Side chains at the interface of a minibinder and a DUF3299 protein

The starting design is a helical minibinder of 66 residues that rests mainly its first and third helices against a DUF3299 domain-containing protein from Planctomycetota. Every structure here is a prediction, and every change in binding is a computed estimate rather than a measurement.

Target sequence: MVESPVEAPVAEAPAETPPSRLSDQTFDDIKFDIEPDAPFDRSMLTDKVRELDGERIRIRGYILPTAQQRGIKRFVLVRDNQECCFGPGAALYDCILVTMQEGETAEFSVRPVAVEGEFAIDEFVGPDGTTLAIYRLTGEAVE

Starting design: GSEIYKYFEREFIKAAKKGKKAKKEFLKEMRRKQGKDMLKPFSRFVYLYAAVMEDKELMEEMLKLQ

The predicted pose of the binder on its target:
């Protein structure tokens, strides 16, 4: 079955299957209840979030600035660029670690972007044993 | 959000753009000037930044500061 390649990864013209089975999500869809200062545990996740594990999604957010402007393979997508991502009051569910799939890159923008790709629940633990991130996305396109 | 953490994130990124030496000097000055209470939230940012940038040396340095 030939589906429209126009919605193919934003790159625009690769000869690939169209990504017709993306589900639109927001950061509100991936929130969950966690007490301040509580260590993260997977049992805290909602059924909705668990259902997204391994699914292709489209989600809008801001690219956290780094030293790179172009050819970005890895970045953090955040709900709100007006908040400190990792200071007091930061929420684990408000950021996603994005790794672009082979052959794809992103470009920094101050505007919100939409990232499409495979969502995963995957803990990233920091140097003091604190969980710093819990969501990952293998990016197929950024628009 | 905390405006002071945003300021330090921006200044760290500026130093990182200058190179490895400037990045390290910035972290040393941050530790010296700001004390323990500022280190934890900022160290989370730096560690995640290093992971995103695949900067294994910086990740190791952050592990040593714990």

Helix 1 lies along two target loops, around Thr66 and Cys84. Helix 3 sets Phe45 and Leu48 against target Phe86, with Leu48 also reaching the strand residues Val76 and Leu97. Just beyond this helix, binder Glu54 pairs with target Arg74, while the binder's tail meets target Pro127 and Asp128. Each variant is made from and compared with the template, the best design so far.

The first variant combines Glu9Met and Tyr47Lys. Glu9 in helix 1 only grazes target Cys84 and Phe86, while Tyr47 in helix 3 packs against Phe124, Gly126, Pro127 and Leu132. The pair is predicted to be damaging. Met9 packs on Phe86, and Lys47 keeps Leu132 and forms a salt bridge with Asp128, but the pose shifts. Lost aromatic packing may outweigh the new charge pair, though neither substitution is tested alone.

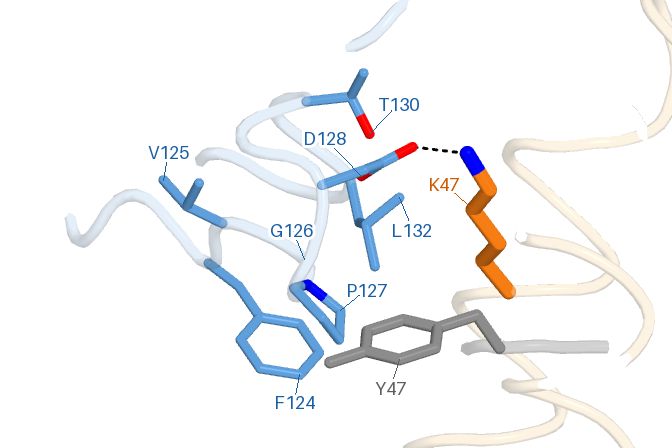
Tyr47Lys near target Phe124, Pro127, Asp128 and Leu132, with the old side chain gray, the new one orange and target residues blue. Dashes in these pictures mark polar contacts in a single prediction; a bond that most other predictions lack is treated as absent in the text.

Ser2Val and Lys17Gln come next. Ser2, near the N-terminus, brushes target Cys84, and Lys17 in helix 1 packs on Ala67. Together they are predicted to be advantageous, and this variant becomes the template. Val2 hardly reaches Pro88, whereas Gln17 keeps Ala67 and hydrogen-bonds to the backbone of Thr66. An amide suits exposed loop backbone, but the credit cannot be divided between the two.

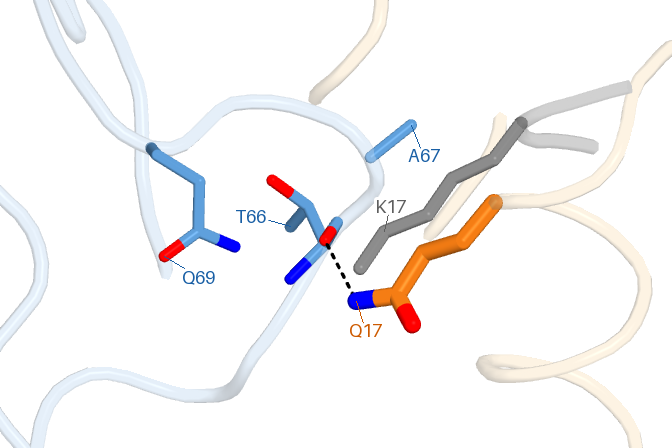
Lys17Gln beside target Thr66, Ala67 and Gln69.

Gln17Tyr exchanges that amide, with its contacts to target Thr66 and Ala67, for an aromatic ring. The prediction is that this is damaging. Tyr17 still packs on Ala67 but makes no backbone hydrogen bond, which plausibly explains the loss.

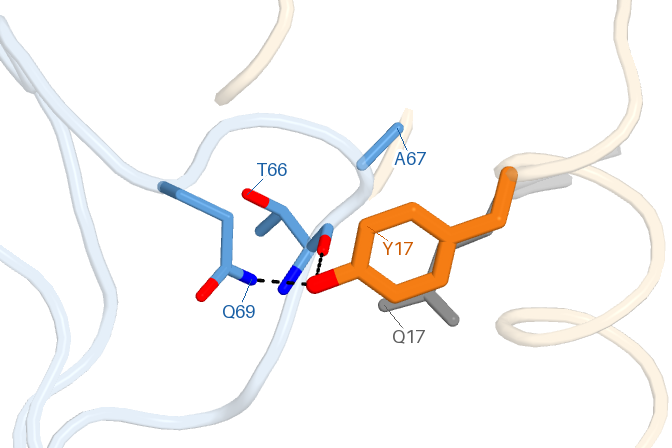
Gln17Tyr beside target Thr66, Ala67 and Gln69.

Tyr49Trp approaches the same loop from helix 3, where Tyr49 packs on target Thr66 and hydrogen-bonds to the backbone of Ala67. This substitution is predicted to be damaging. Trp49 makes only glancing contact with Pro65 and Thr66, so the bulkier indole may fit poorly here.

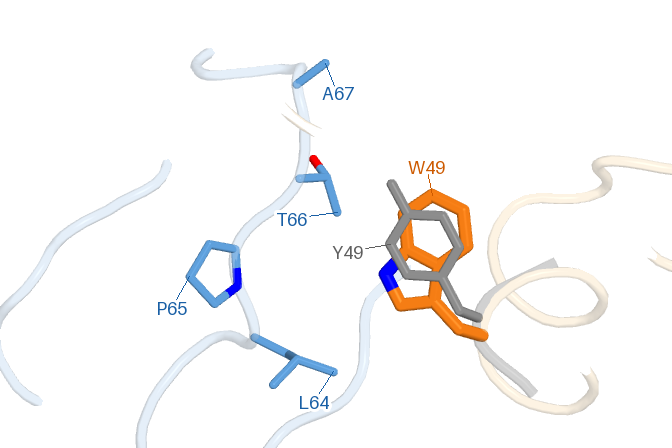
Tyr49Trp against the target loop from Leu64 to Ala67.

Val2Lys places a positive charge where valine scarcely touches target Pro88. It is predicted to be advantageous and joins the template. Lys2 forms a salt bridge with Glu83, and binder Arg44 gains a hydrogen bond to target Thr130. A long, charged side chain probably makes better use of this acidic edge.

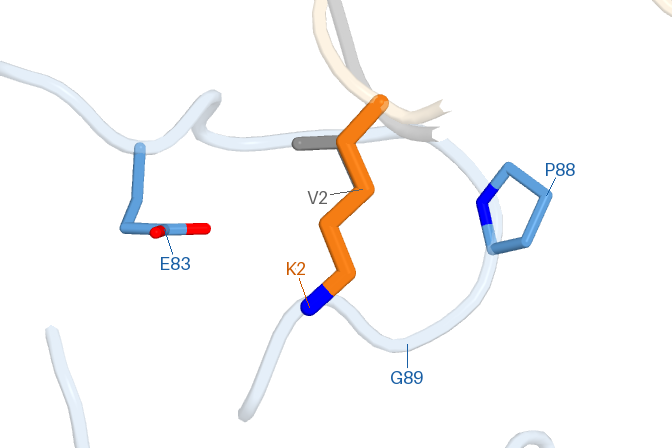
Val2Lys near target Glu83, Pro88 and Gly89.

Pro41Asp alters a helix 3 residue that now packs on target Phe86 and Gly87. The change is predicted to be advantageous, giving a template with Lys2, Gln17 and Asp41. Asp41 packs on Pro88, and binder Arg44 gains a hydrogen bond to the backbone of target Cys85. Aspartate often suits the first turn of a helix and may help position the arginine.

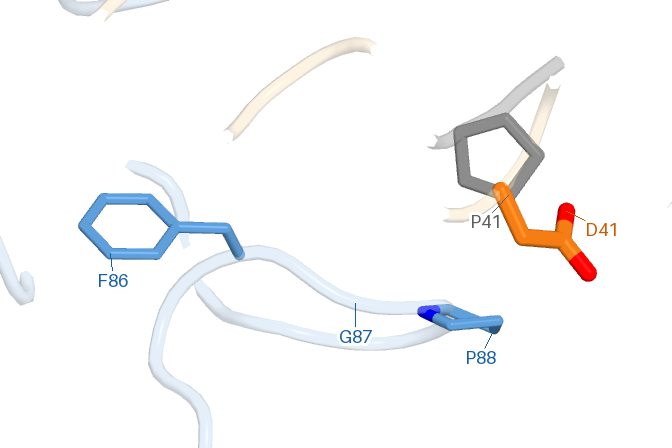
Pro41Asp beside target Phe86, Gly87 and Pro88.

Arg44Lys keeps the charge of that arginine, which hydrogen-bonds to the backbones of target Cys85 and Leu132 and packs on Phe86 and Leu132. The swap is predicted to be damaging. Lys44 retains the packing but neither hydrogen bond. A guanidinium group can donate to separate carbonyls, a span that lysine's single amine probably cannot match.

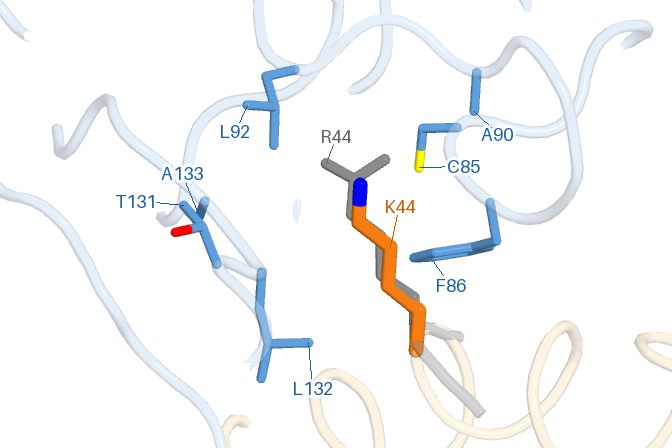
Arg44Lys among target Cys85, Phe86 and Leu132.

Phe45Tyr is paired with Glu54Arg. Phe45 in helix 3 packs on target Leu64 and Phe86, and Glu54 forms its salt bridge with Arg74. This variant is predicted to be severely damaging. Tyr45 loses Leu64, Arg54 puts a like charge beside Arg74, and binder Arg44 leaves target Cys85 and Phe86. Repulsion and a hydroxyl in a nonpolar site could both contribute.

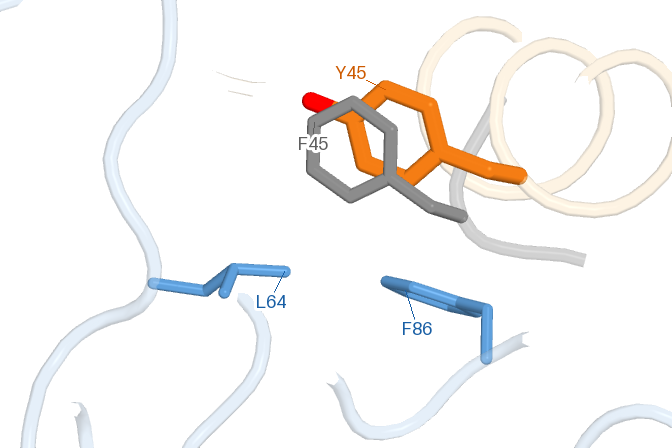
Phe45Tyr beside target Leu64 and Phe86.

Met59Lys and Gln66Met change the binder's C-terminal region. Met59 in helix 4 packs on target Pro127, and the terminal Gln66 hydrogen-bonds to Asp128. The combination is predicted to be strongly damaging. Lys59 finds no stable contact, while Met66 packs on Pro127 and Asp128 without the hydrogen bond. Binder Arg44 again loses target Cys85 and Phe86. Either substitution could be responsible, since each mismatches the polarity of the former partner.

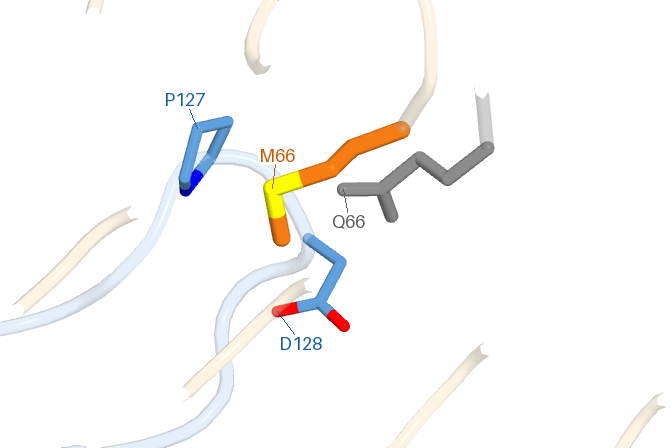
Gln66Met near target Pro127 and Asp128, with the old binder laid onto the new pose.

Ala16Phe comes with Glu54Gln. Ala16 in helix 1 lightly touches target Ala67, and Glu54 is the partner of Arg74. The two are predicted to be damaging. Phe16 packs on Ala67, and Gln54 hydrogen-bonds to Arg74 in place of the salt bridge. Losing the charge is a likely cost, although the phenylalanine may share the blame.

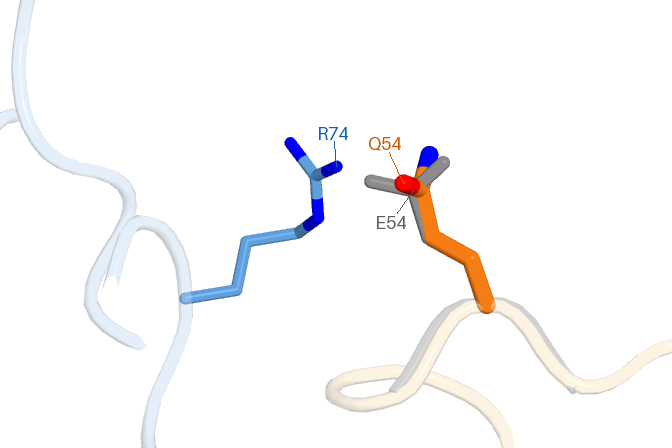
Glu54Gln beside target Arg74.

Ser43Asp replaces a helix 3 serine that just skims target Asp128. It is predicted to be severely damaging. Asp43 has no lasting target contact, and binder Gln66 loses its hold on Asp128. Repulsion between the carboxylates probably unsettles this region, so even a residue with little contact can be constrained by nearby charge.

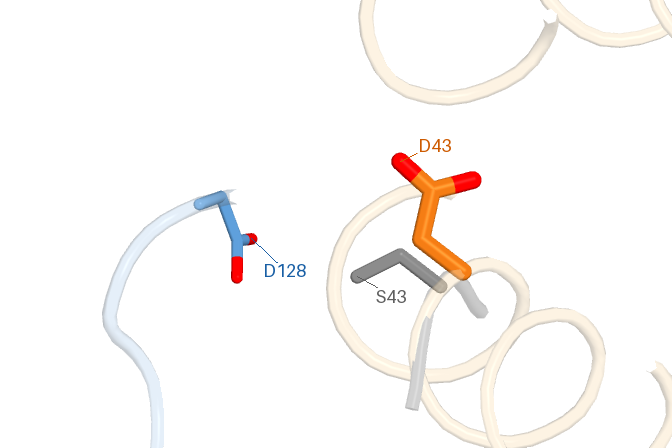
Ser43Asp near target Asp128.

Lys40Pro acts at the start of helix 3, where Lys40 forms a salt bridge with target Asp128. Proline here is predicted to be damaging. It makes no consistent contact with the target, and the missing charge pair is the simplest explanation.

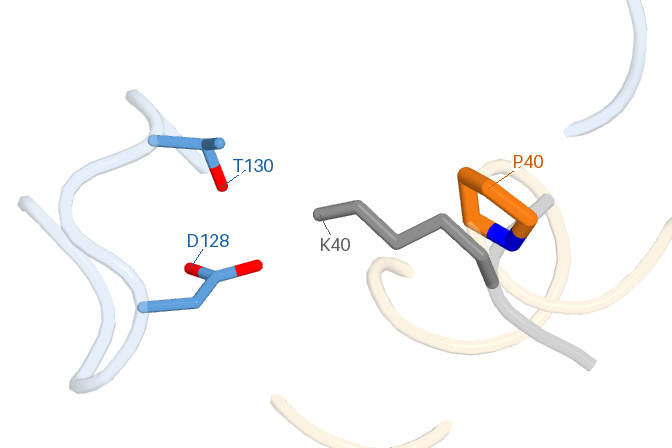
Lys40Pro near target Asp128 and Thr130.

Tyr49Asp returns to the tyrosine that packs on target Thr66 and bonds to the Ala67 backbone. The substitution is predicted to be tolerated, with no clear change, so the template stays. Asp49 only brushes Thr66, while binder Met53 gains packing on target Gln68. The tyrosine's contacts thus seem dispensable, suggesting that tryptophan's earlier cost came from its bulk.

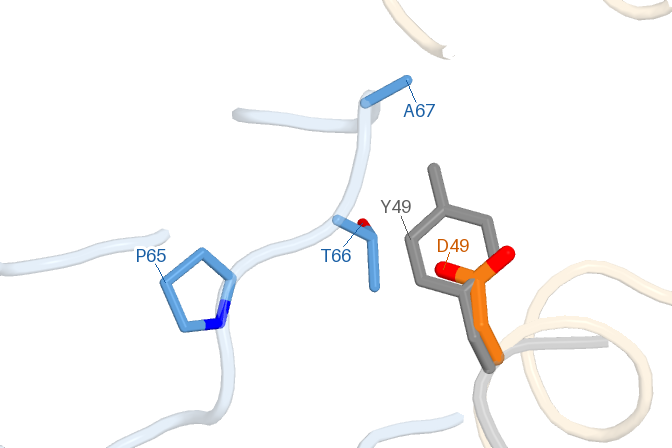
Tyr49Asp beside target Pro65, Thr66 and Ala67.

Ile13Glu puts a charge in helix 1, where isoleucine packs on target Pro65 and Thr66. It is predicted to be tolerated but is not carried forward. Glu13 keeps Pro65 alone, perhaps packing through its methylene groups while the carboxylate faces water.

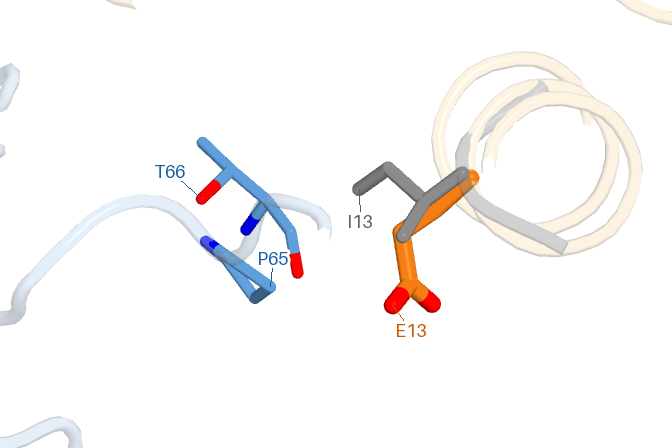
Ile13Glu beside target Pro65 and Thr66.

Gly1His changes the binder's first residue, which has no stable target contact in the template. Histidine is predicted to be tolerated, leaving the template as it is. It makes no steady contact either, as might be expected of a free terminus.

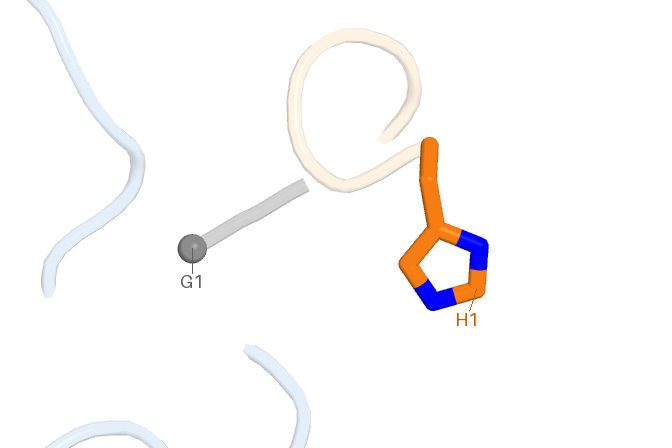
Gly1His, with the old binder laid onto the new pose and no target residue near enough to draw.

Val52Ile adds a carbon to a helix 3 residue that packs on target Arg74 and Phe75. The addition is predicted to be tolerated and is not kept. Ile52 also reaches Val76, so there seems to be room, but the extra contact brings no evident gain.

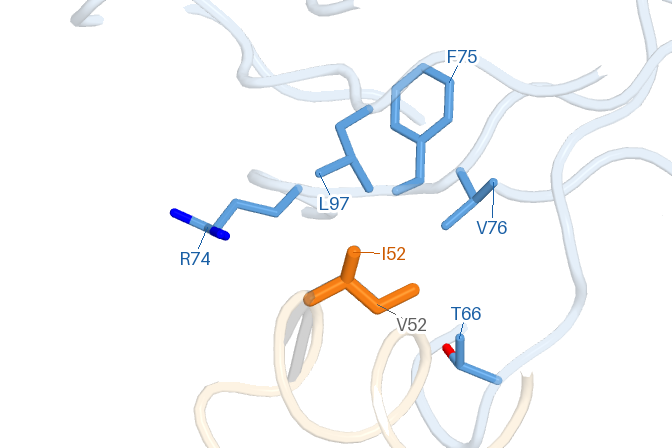
Val52Ile against target Arg74, Phe75 and Val76.

Glu54Ile and Gln66Glu alter the salt bridge to target Arg74 and the hydrogen bond to target Asp128. Together they are predicted to be severely damaging. The complex cannot be modelled with confidence, so new contacts are unknown. Isoleucine cannot pair with arginine, and glutamate may repel Asp128, but their shares cannot be separated.

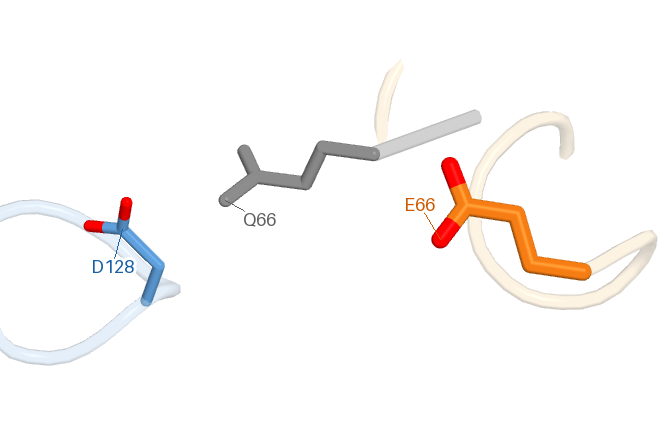
Gln66Glu near target Asp128, with the variant laid onto the earlier design's pose.

The best design overall carries Ser2Lys, Lys17Gln and Pro41Asp. It is predicted to bind far better than the start, with a confidently modelled interface. Neither the Lys2 salt bridge nor the Gln17 hydrogen bond persists in this model, so those explanations remain tentative.

Final design: GKEIYKYFEREFIKAAQKGKKAKKEFLKEMRRKQGKDMLKDFSRFVYLYAAVMEDKELMEEMLKLQ

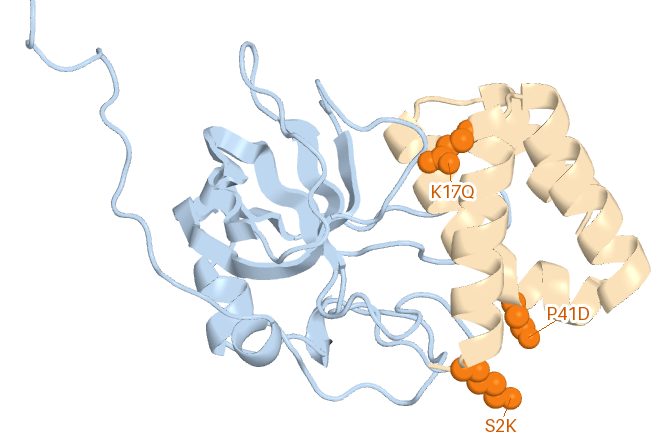
The final complex, with the target pale blue, the binder pale orange and side chains that differ from the start as orange spheres.

For this target, the predictions favor a nonpolar center with well-matched polar residues around it. Binder Phe45, Tyr47, Leu48 and Met59 cover target Leu64, Phe86, Leu97, Phe124, Pro127 and Leu132, though none is tested alone. Position 44 favors arginine, which bonds to two stretches of target backbone, and position 41 favors aspartate over proline. Lysine is preferred at binder positions 2 and 40, near target Glu83 and Asp128, and glutamine over tyrosine at 17. Binder Glu54 and Gln66 appear worth keeping opposite target Arg74 and Asp128, although the evidence comes only from paired substitutions. Positions 1, 13 and 52 allow some freedom, as does 49. The predictions argue against tryptophan at 49, a positive charge facing target Arg74, and acidic side chains near target Asp128, especially at binder position 43.